Researcher: One arginine stands out on a strand of our target, the RNA 2',3'-cyclic phosphodiesterase from Salibacter, because the starting minibinder surrounds it with both acidic and aromatic side chains.

The target sequence is MRLFLSIPIGKKIAVKLASCIELFPDDHKLRWIPPANYHITLLFIGETGEQSVGEIKKAVKDVLNSSPSLPQLTFNGFKTVPNNKSKMIWAAYEQSKQWQTFRDNLHYAVIGKGKPDHAVFSPHVTMARVYDKKPIQCPDVSGEMDLTVKPNELILMQSLLKKKGAEYEHIHHFQLP

The starting binder is MEEFIKNLTIEEAKHVAFDLLEDYVMGKGEGKPDEKTLENAEKIIKYFKLKEITLEDVEFVFR

Predicted structure:
């Protein structure tokens, strides 16, 4: 099972993000991610045996039970990533110490070892894959709509490889305090 | 996997290869690289001769 821990953004935010697609330039080779698949990846877990799912659930619950309340996620603009190659379009969210600490605790509880190569949690929604080299002008919508994410749950997700794009199954829902 | 690869269109192959490379890079970033995921991505890239997608490009996204 290919697993990850997700912060769902909610239907209202997904619809608002999807409405922004028409504001992007249309002269690029892009693959837009279906709005139904919009999410923020909190922890990538990867290939996992079914027998390990129970241990993962317990580890996540234990971290949640020992953690303070988490702040809302504030929208920080649309970005092309990496800046000079533009391989993706992100709806970026602001970093916070609270989310960073929580994600680091999840890593140690669920993964158990190894040094994470990307130590900074950069919350984002993947909007598109980019398949050309032209610079993309991202629209600025910060004054026009409220894209704040106020998460009340985490979802343990299974990713299924499909030829038309990844499909996601919800394995377990965790309530946030 | 080989049968799955052969049934892709070139546009599907671009998307699937990118998705697999991202999964590999994210797993590596958690200290848990899955070499089978990378191997499958590379098979697709080689079979379709994809030039616009490389592991290095996806790694820069998450640096």
């Amino acid at each position: 099972m290919r697993l990850f821990l997700s912060i769902p953004i909610g239907k209202k935010i997904a619809v608002k993000l999807a409405s922004c697609i028409e504001l992007f330039p249309d002269d690029h080779k892009l693959r837009w991610i279906p709005p139904a698949n919009y999410h923020i990846t909190l922890l990538f877990i990867g290939e996992t045996g079914e027998q390990s799912v129970g241990e993962i659930k317990k580890a996540v619950k234990d971290v949640l039970n020992s953690s303070p309340s988490l702040p809302q996620l504030t929208f920080n603009g649309f970005k092309t990533v990496p800046n000079n190659k533009s391989k993706m379009i992100w709806a970026a969210y602001e970093q916070s110490k609270q989310w960073q600490t929580f994600r680091d605790n999840l890593h140690y509880a669920v993964i158990g070892k190894g040094k994470p190569d990307h130590a900074v949690f950069s919350p984002h929604v993947t909007m598109a894959r980019v398949y050309d080299k032209k610079p993309i002008q991202c629209p600025d919508v910060s004054g026009e709509m409220d894209l704040t994410v106020k998460p009340n749950e985490l979802i343990l997700m299974q990713s299924l490889l499909k030829k038309k794009g990844a499909e996601y199954e919800h394995i377990h829902h965790f309530q946030l305090p | 996997m080989e049968e799955f690869i052969k049934n892709l269109t070139i546009e599907e192959a671009k998307h699937v290869a990118f998705d697999l490379l991202e999964d590999y890079v994210m797993g590596k970033g958690e200290g848990k690289p899955d070499e089978k995921t990378l191997e499958n991505a590379e098979k697709i890239i080689k079979y379709f001769k994809l030039k616009e997608i490389t592991l290095e490009d996806v790694e820069f996204v998450f640096r």

Modeller: That is the target's Arg129, which faces the binder's second helix. The structures and outcomes here all come from computation, so they are plausible but untested. We compare each mutant with the template, meaning the best design so far.

Researcher: What does F62L do, in the binder's fourth helix?

Modeller: Predicted affinity falls. The binder's Phe62 rests against the target's Met88 and Trp90, whereas leucine only grazes Trp90. A broad aromatic ring probably covers the tryptophan better than a small branched chain.

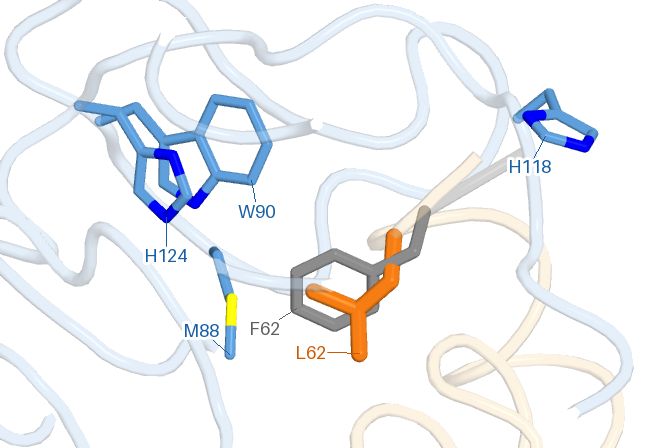
F62L beside the target's Met88 and Trp90, with the old side chain gray, the new one orange and target residues blue. Only one of the repeated predictions is pictured each time, with dashes for its possible hydrogen bonds; only those that persist from model to model count as bonds in the text.

Researcher: And E12K, early in the second helix?

Modeller: It underperforms in silico. The binder's Glu12 lies against the target's Lys163, and the mutant has no reliable placement. Putting a positive charge beside that lysine may be the trouble.

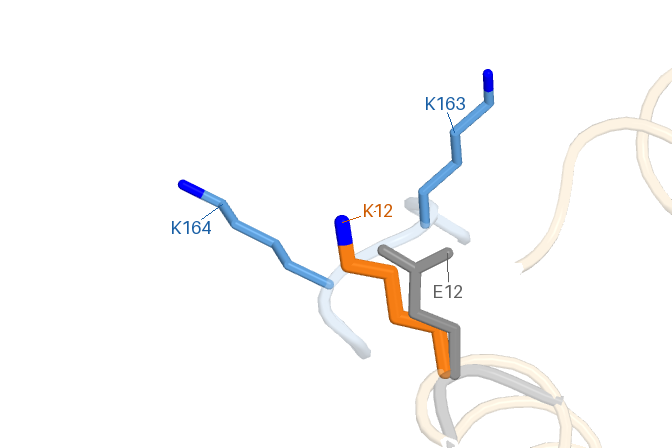
E12K with the target's Lys163 and Lys164.

Researcher: How does E22P fare, farther along that helix?

Modeller: Predicted affinity decreases sharply. The binder's Glu22 touches the target's Met88 and forms a salt bridge with Arg129. The mutant's position is uncertain, but proline cannot supply that charge, and it tends to disrupt helices because it lacks a backbone NH.

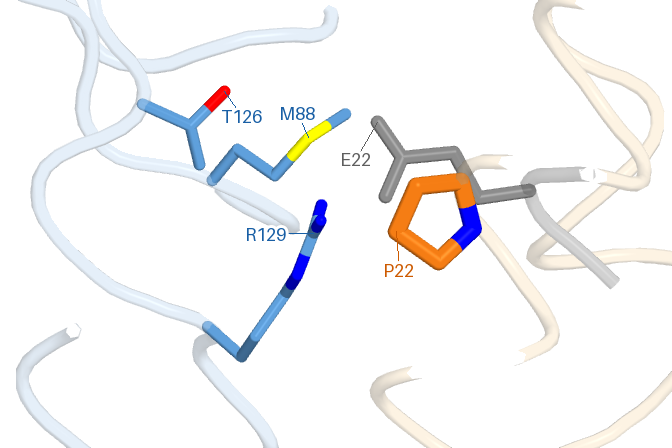
E22P with the target's Met88 and Arg129.

Researcher: What about F4L+V61Q, at opposite ends of the binder?

Modeller: The pair underperforms badly in silico, with no dependable pose. The binder's Phe4 lies along the target's Leu161, Lys162 and Lys163, while Val61 nestles among the target's Val81, Pro82, Met88 and Trp90. A polar glutamine seems ill suited to that greasy patch, though the smaller leucine could also contribute.

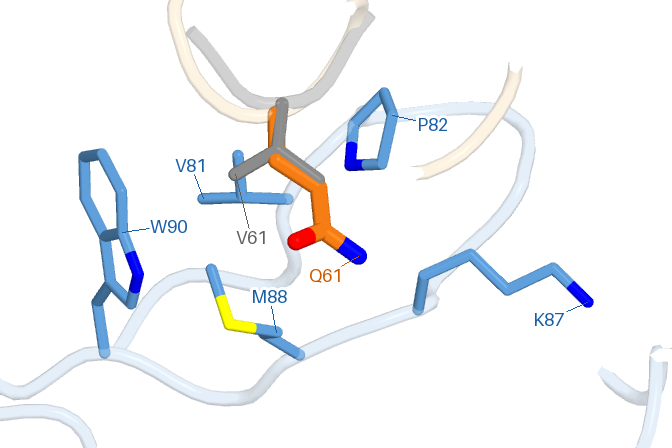
V61Q among the target's Val81, Pro82, Met88 and Trp90.

Researcher: What happens with V16F+E30P, both in the second helix?

Modeller: Predicted affinity falls steeply, and the docking is unresolved. In the template, Val16 touches the target's Leu161, and Glu30 leans on the target's Phe44, pairs with Arg103 and hydrogen-bonds to His107. Phenylalanine may crowd the first site, while proline removes the acid at the second.

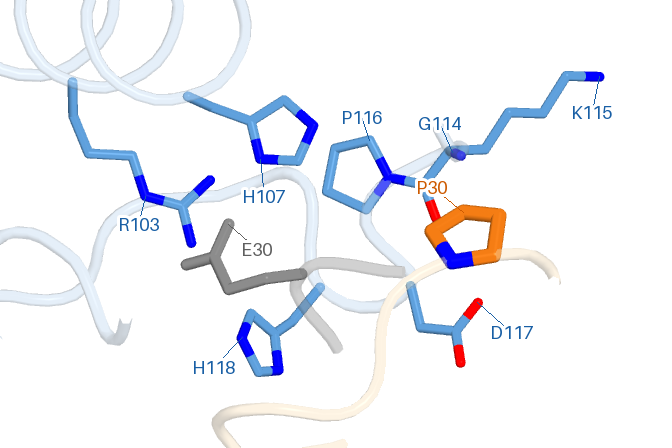
E30P laid onto the template's pose, near the target's Arg103 and His107.

Researcher: Take H15Y+F18A, about a helical turn apart.

Modeller: Predicted affinity decreases. The binder's His15 contacts the target's Arg31 and hydrogen-bonds to Tyr131. Its Phe18 sits among the target's Lys87, Met88, Arg129 and Tyr131, a space alanine could hardly fill. With both swaps present and no trustworthy pose, neither can be singled out.

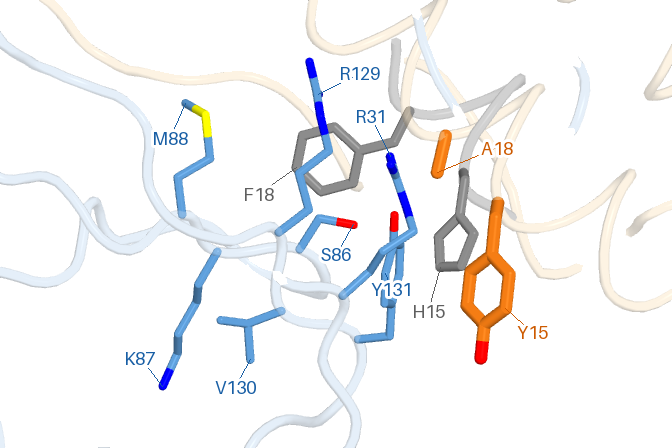
H15Y+F18A with the target's Arg31, Met88, Arg129 and Tyr131.

Researcher: And F18L+E30D?

Modeller: This mutant underperforms in silico, and its placement is doubtful. Leucine keeps binder position 18 hydrophobic but gives up the flat ring. Aspartate keeps the charge at position 30 but may be too short to engage the target's Arg103 and His107 as glutamate does.

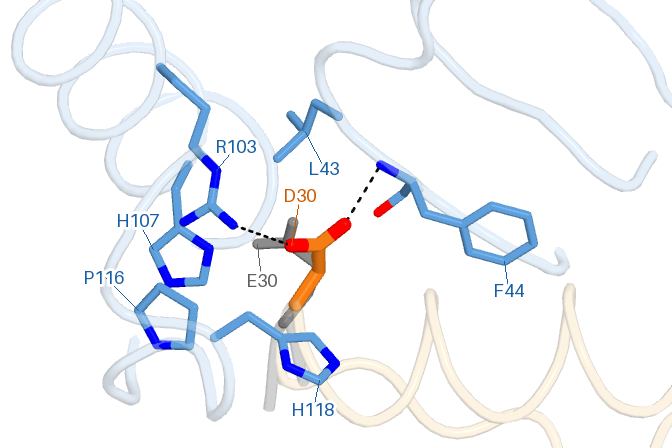
E30D with the target's Phe44, Arg103 and His107.

Researcher: What comes of F18S+E52G?

Modeller: A large fall in predicted affinity, without a settled pose. Serine puts a small polar group where the binder's Phe18 was packed. The binder's Glu52, in a loop, hydrogen-bonds to the target's Lys87 through its backbone. Glycine could still do that, but might loosen the loop.

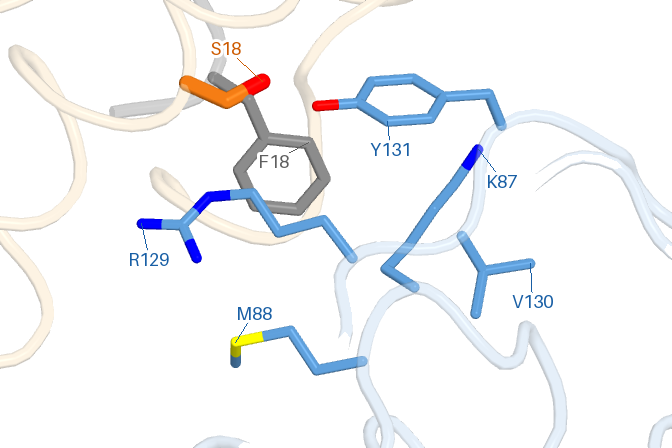
F18S with the target's Lys87, Met88, Arg129 and Tyr131.

Researcher: How about F18V+D23P?

Modeller: Predicted affinity decreases, and no clear binding geometry emerges. The binder's Asp23 touches the target's Phe44 and forms a salt bridge with Arg2, and proline there may distort the helix. Every smaller replacement for the binder's Phe18 accompanies a loss, which suggests the ring matters, although each comes with another swap.

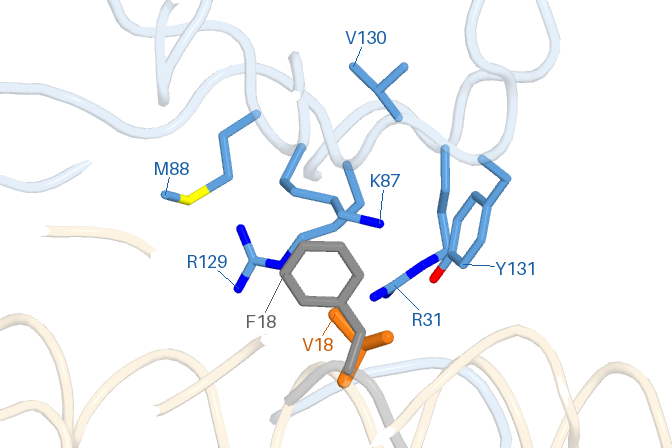
F18V with the target's Met88, Arg129 and Tyr131.

Researcher: What does N7S do, in the first helix?

Modeller: Predicted affinity rises. The binder's Asn7 only brushes the target's Lys163, but serine hydrogen-bonds to it through both backbone and side chain. The compact hydroxyl seems to fit this target loop better than the longer amide. The N7S mutant becomes the template.

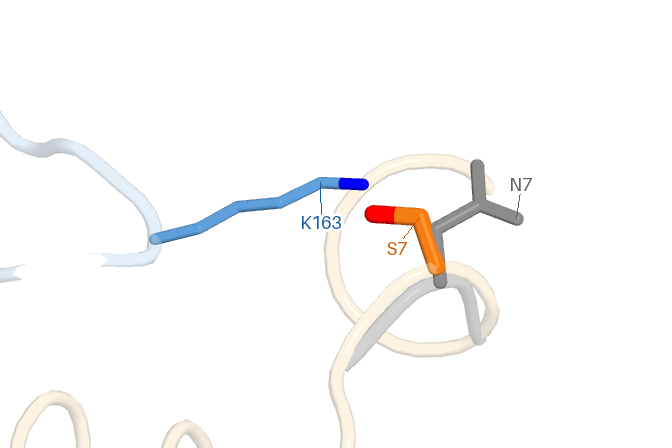
N7S beside the target's Lys163.

Researcher: And G27Y+F60D, in the second and fourth helices?

Modeller: It underperforms in silico by a wide margin. The binder's Gly27 scarcely reaches the target's Phe44, while tyrosine covers Phe44 and Gly46. The binder's Phe60 lies on the target's Pro82 and Lys85, and aspartate keeps the Pro82 contact while forming a salt bridge with Lys85. The binder's Phe62 also gains a backbone hydrogen bond to the target's His118. These apparent gains leave the loss unexplained.

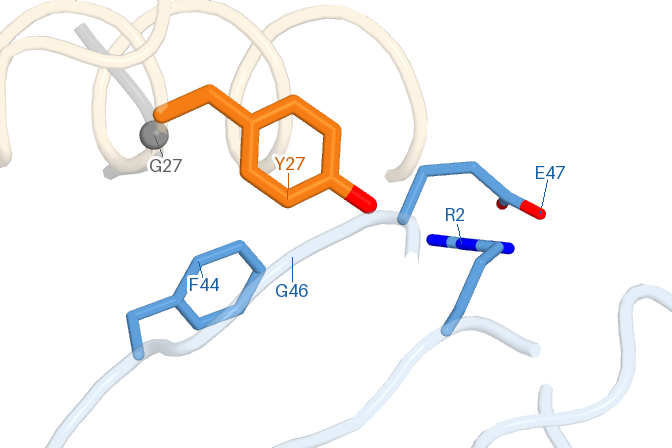
G27Y with the target's Phe44 and Gly46.

Researcher: What is the result for K14E+E22S?

Modeller: Predicted affinity falls a long way. The binder's Lys14 just skims the target's Tyr131, whereas glutamate rests on it and pairs with the target's Lys29. But serine at binder position 22 loses the Arg129 salt bridge and most of the Met88 contact, and the binder's Leu20 leaves the target's Leu161. The new ion pair apparently cannot make up for those losses.

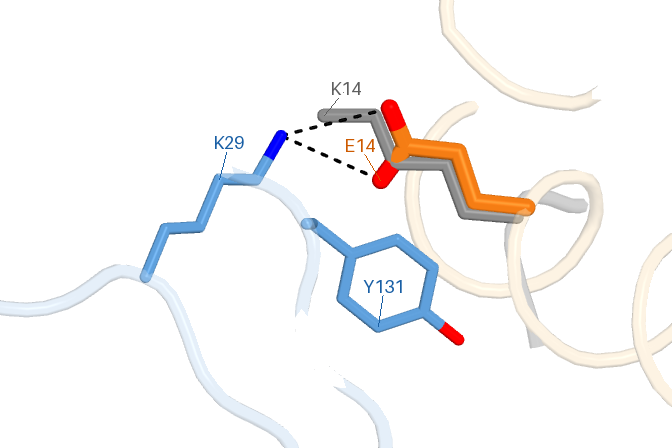
K14E with the target's Lys29 and Tyr131.

Researcher: What about S7N+H15N?

Modeller: It underperforms in silico. Back at binder position 7, asparagine hydrogen-bonds to the target's Lys163 only through its backbone. At position 15, asparagine keeps the Arg31 contact and the hydrogen bond to the target's Tyr131, but no longer lies against that ring. The binder's Phe4 also loses the target's Lys162. Since N7S helps alone, undoing it may account for the decline.

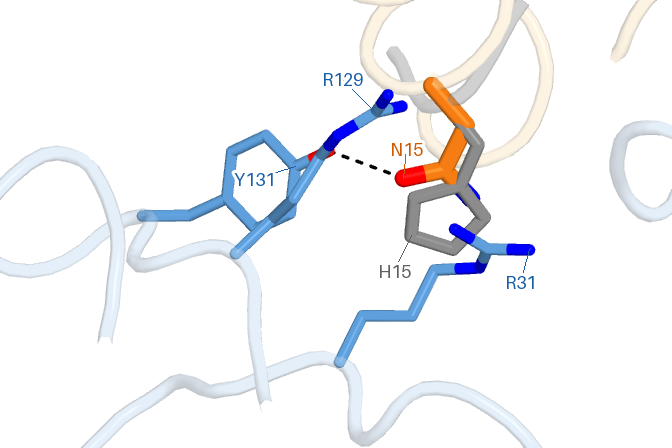
H15N with the target's Arg31 and Tyr131.

Researcher: How does E12Y fare?

Modeller: Predicted affinity decreases greatly, and the pose is unreliable. Both lysine and tyrosine do worse than the binder's Glu12, so charge repulsion cannot be the whole story. The acid itself may be useful beside the target's Lys163.

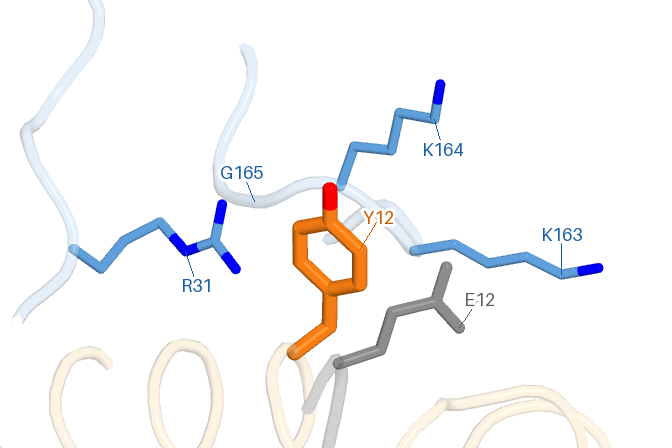
E12Y with the target's Lys163, Lys164 and Gly165.

Researcher: And H15I?

Modeller: Predicted affinity is essentially unchanged, so the template keeps His15. Isoleucine gives up the hydrogen bond and packing with the target's Tyr131, retains Arg31 and reaches Lys164, while the binder's Phe4 slips off the target's Lys162. That hydrogen bond therefore looks dispensable, perhaps because other packing compensates.

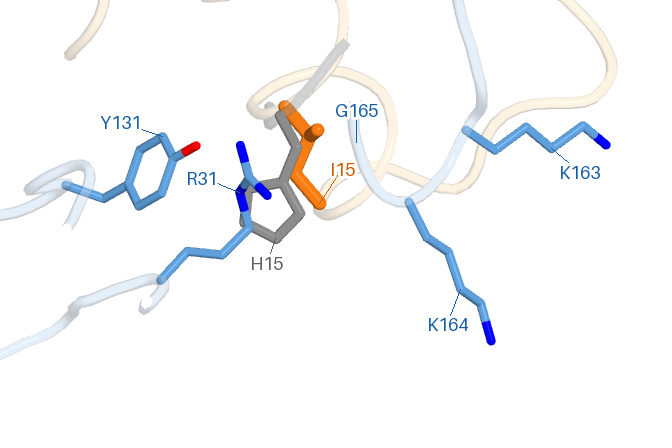
H15I with the target's Arg31, Tyr131 and Lys164.

Researcher: What does R63I do, at the binder's C terminus?

Modeller: Predicted affinity falls. Neither arginine nor isoleucine makes lasting contact with the target, so the interface offers no explanation.

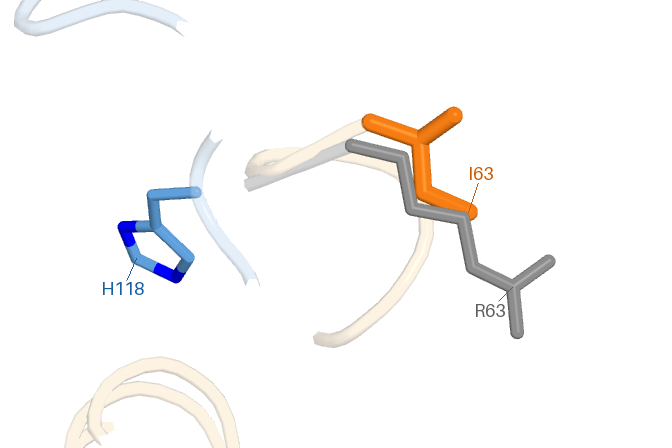
R63I near the target's His118.

Researcher: Take G29R+K32R, where the second helix runs into a loop.

Modeller: This mutant outperforms the template in silico. The binder's Gly29 makes a backbone hydrogen bond with the target's Asp117, and arginine instead lies on Ala119 and bonds to the backbone of Val120. At binder position 32, arginine keeps lysine's contact with the target's Ile111 and its bond to the Ile45 backbone, and adds one to the Glu47 backbone. Long side chains with several hydrogen-bond donors plausibly suit these exposed carbonyls, though the credit cannot be divided. Both swaps join the template.

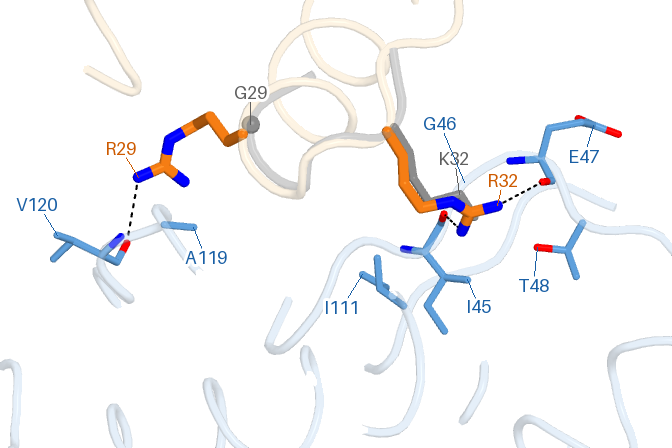
G29R+K32R with the target's Ile45, Glu47, Ile111, Ala119 and Val120.

Researcher: What happens with D23A+F62Y?

Modeller: Predicted affinity increases. Alanine at binder position 23 still touches the target's Arg2 and Phe44 but loses the salt bridge, and the binder's Asp19 pairs with Arg2 instead. Tyrosine at position 62 stays on the target's Trp90, though not Met88, and the binder's His15 gains a backbone hydrogen bond to the target's Arg129. Alanine may help by stabilizing the helix while tyrosine preserves an aromatic face, but neither is tested alone. Both are carried forward.

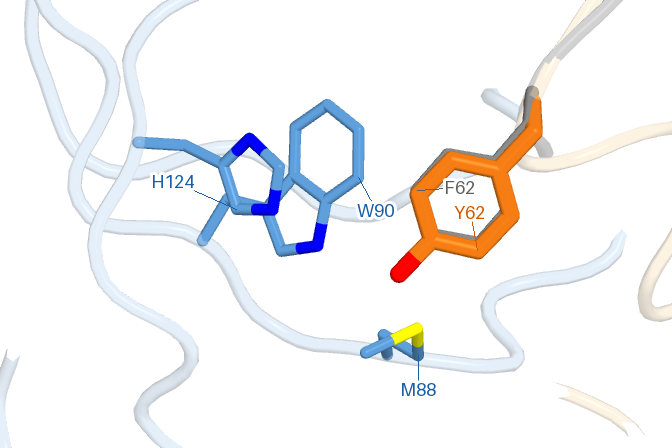
F62Y with the target's Met88 and Trp90.

Researcher: And E22Y+R32M?

Modeller: It underperforms severely in silico, with no convincing pose. Tyrosine cannot replace the salt bridge from the binder's Glu22 to the target's Arg129, and methionine cannot donate the hydrogen bonds from the binder's Arg32 to the backbone of the target's Ile45 and Glu47. Either loss could matter.

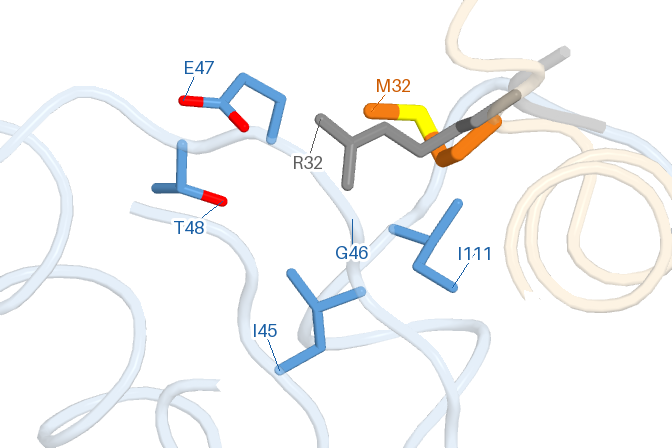
R32M with the target's Ile45, Glu47 and Ile111.

Researcher: Which design is best overall?

Modeller: The template carrying N7S+D23A+G29R+K32R+F62Y. Its predicted affinity rises far above that of the starting binder, and its interface is modelled with confidence.

Its sequence is MEEFIKSLTIEEAKHVAFDLLEAYVMGKREGRPDEKTLENAEKIIKYFKLKEITLEDVEFVYR

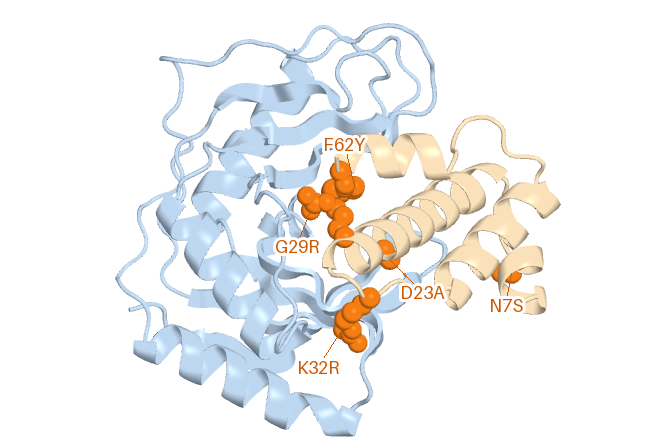
The final complex, with the target pale blue, the binder pale orange and the side chains that differ from the start as orange spheres.

Researcher: So what does this target want from a binder?

Modeller: The predictions favor a helix that offers acids to the target's basic residues: binder Asp19 to Arg2 and Arg129, Glu22 to Arg129, Glu30 to Arg103, and Glu12 near Lys163. The binder's Asp57 also pairs with the target's Lys85 and Lys87, though it is never varied. Position 23 can do without an acid, at least alongside Tyr62.

They also favor hydrophobic cover, with binder Phe18 between the target's Met88, Arg129 and Tyr131, Val61 by Val81, Pro82 and Trp90, an aromatic ring at position 62 on Trp90, and Phe4 and Val16 on Leu161. Around the edges they prefer serine at binder position 7 for the target's Lys163, and arginines at 29 and 32 for the target's backbone. Position 15 accepts histidine or isoleucine.

The changes to avoid are prolines in the second helix, replacing Glu12 or Glu22, shrinking Phe18, and putting polar groups at positions 60 and 61, although several of these lessons rest on paired swaps or uncertain poses. An extra salt bridge is not enough on its own to raise predicted affinity, so check what a swap gives up as well as what it adds.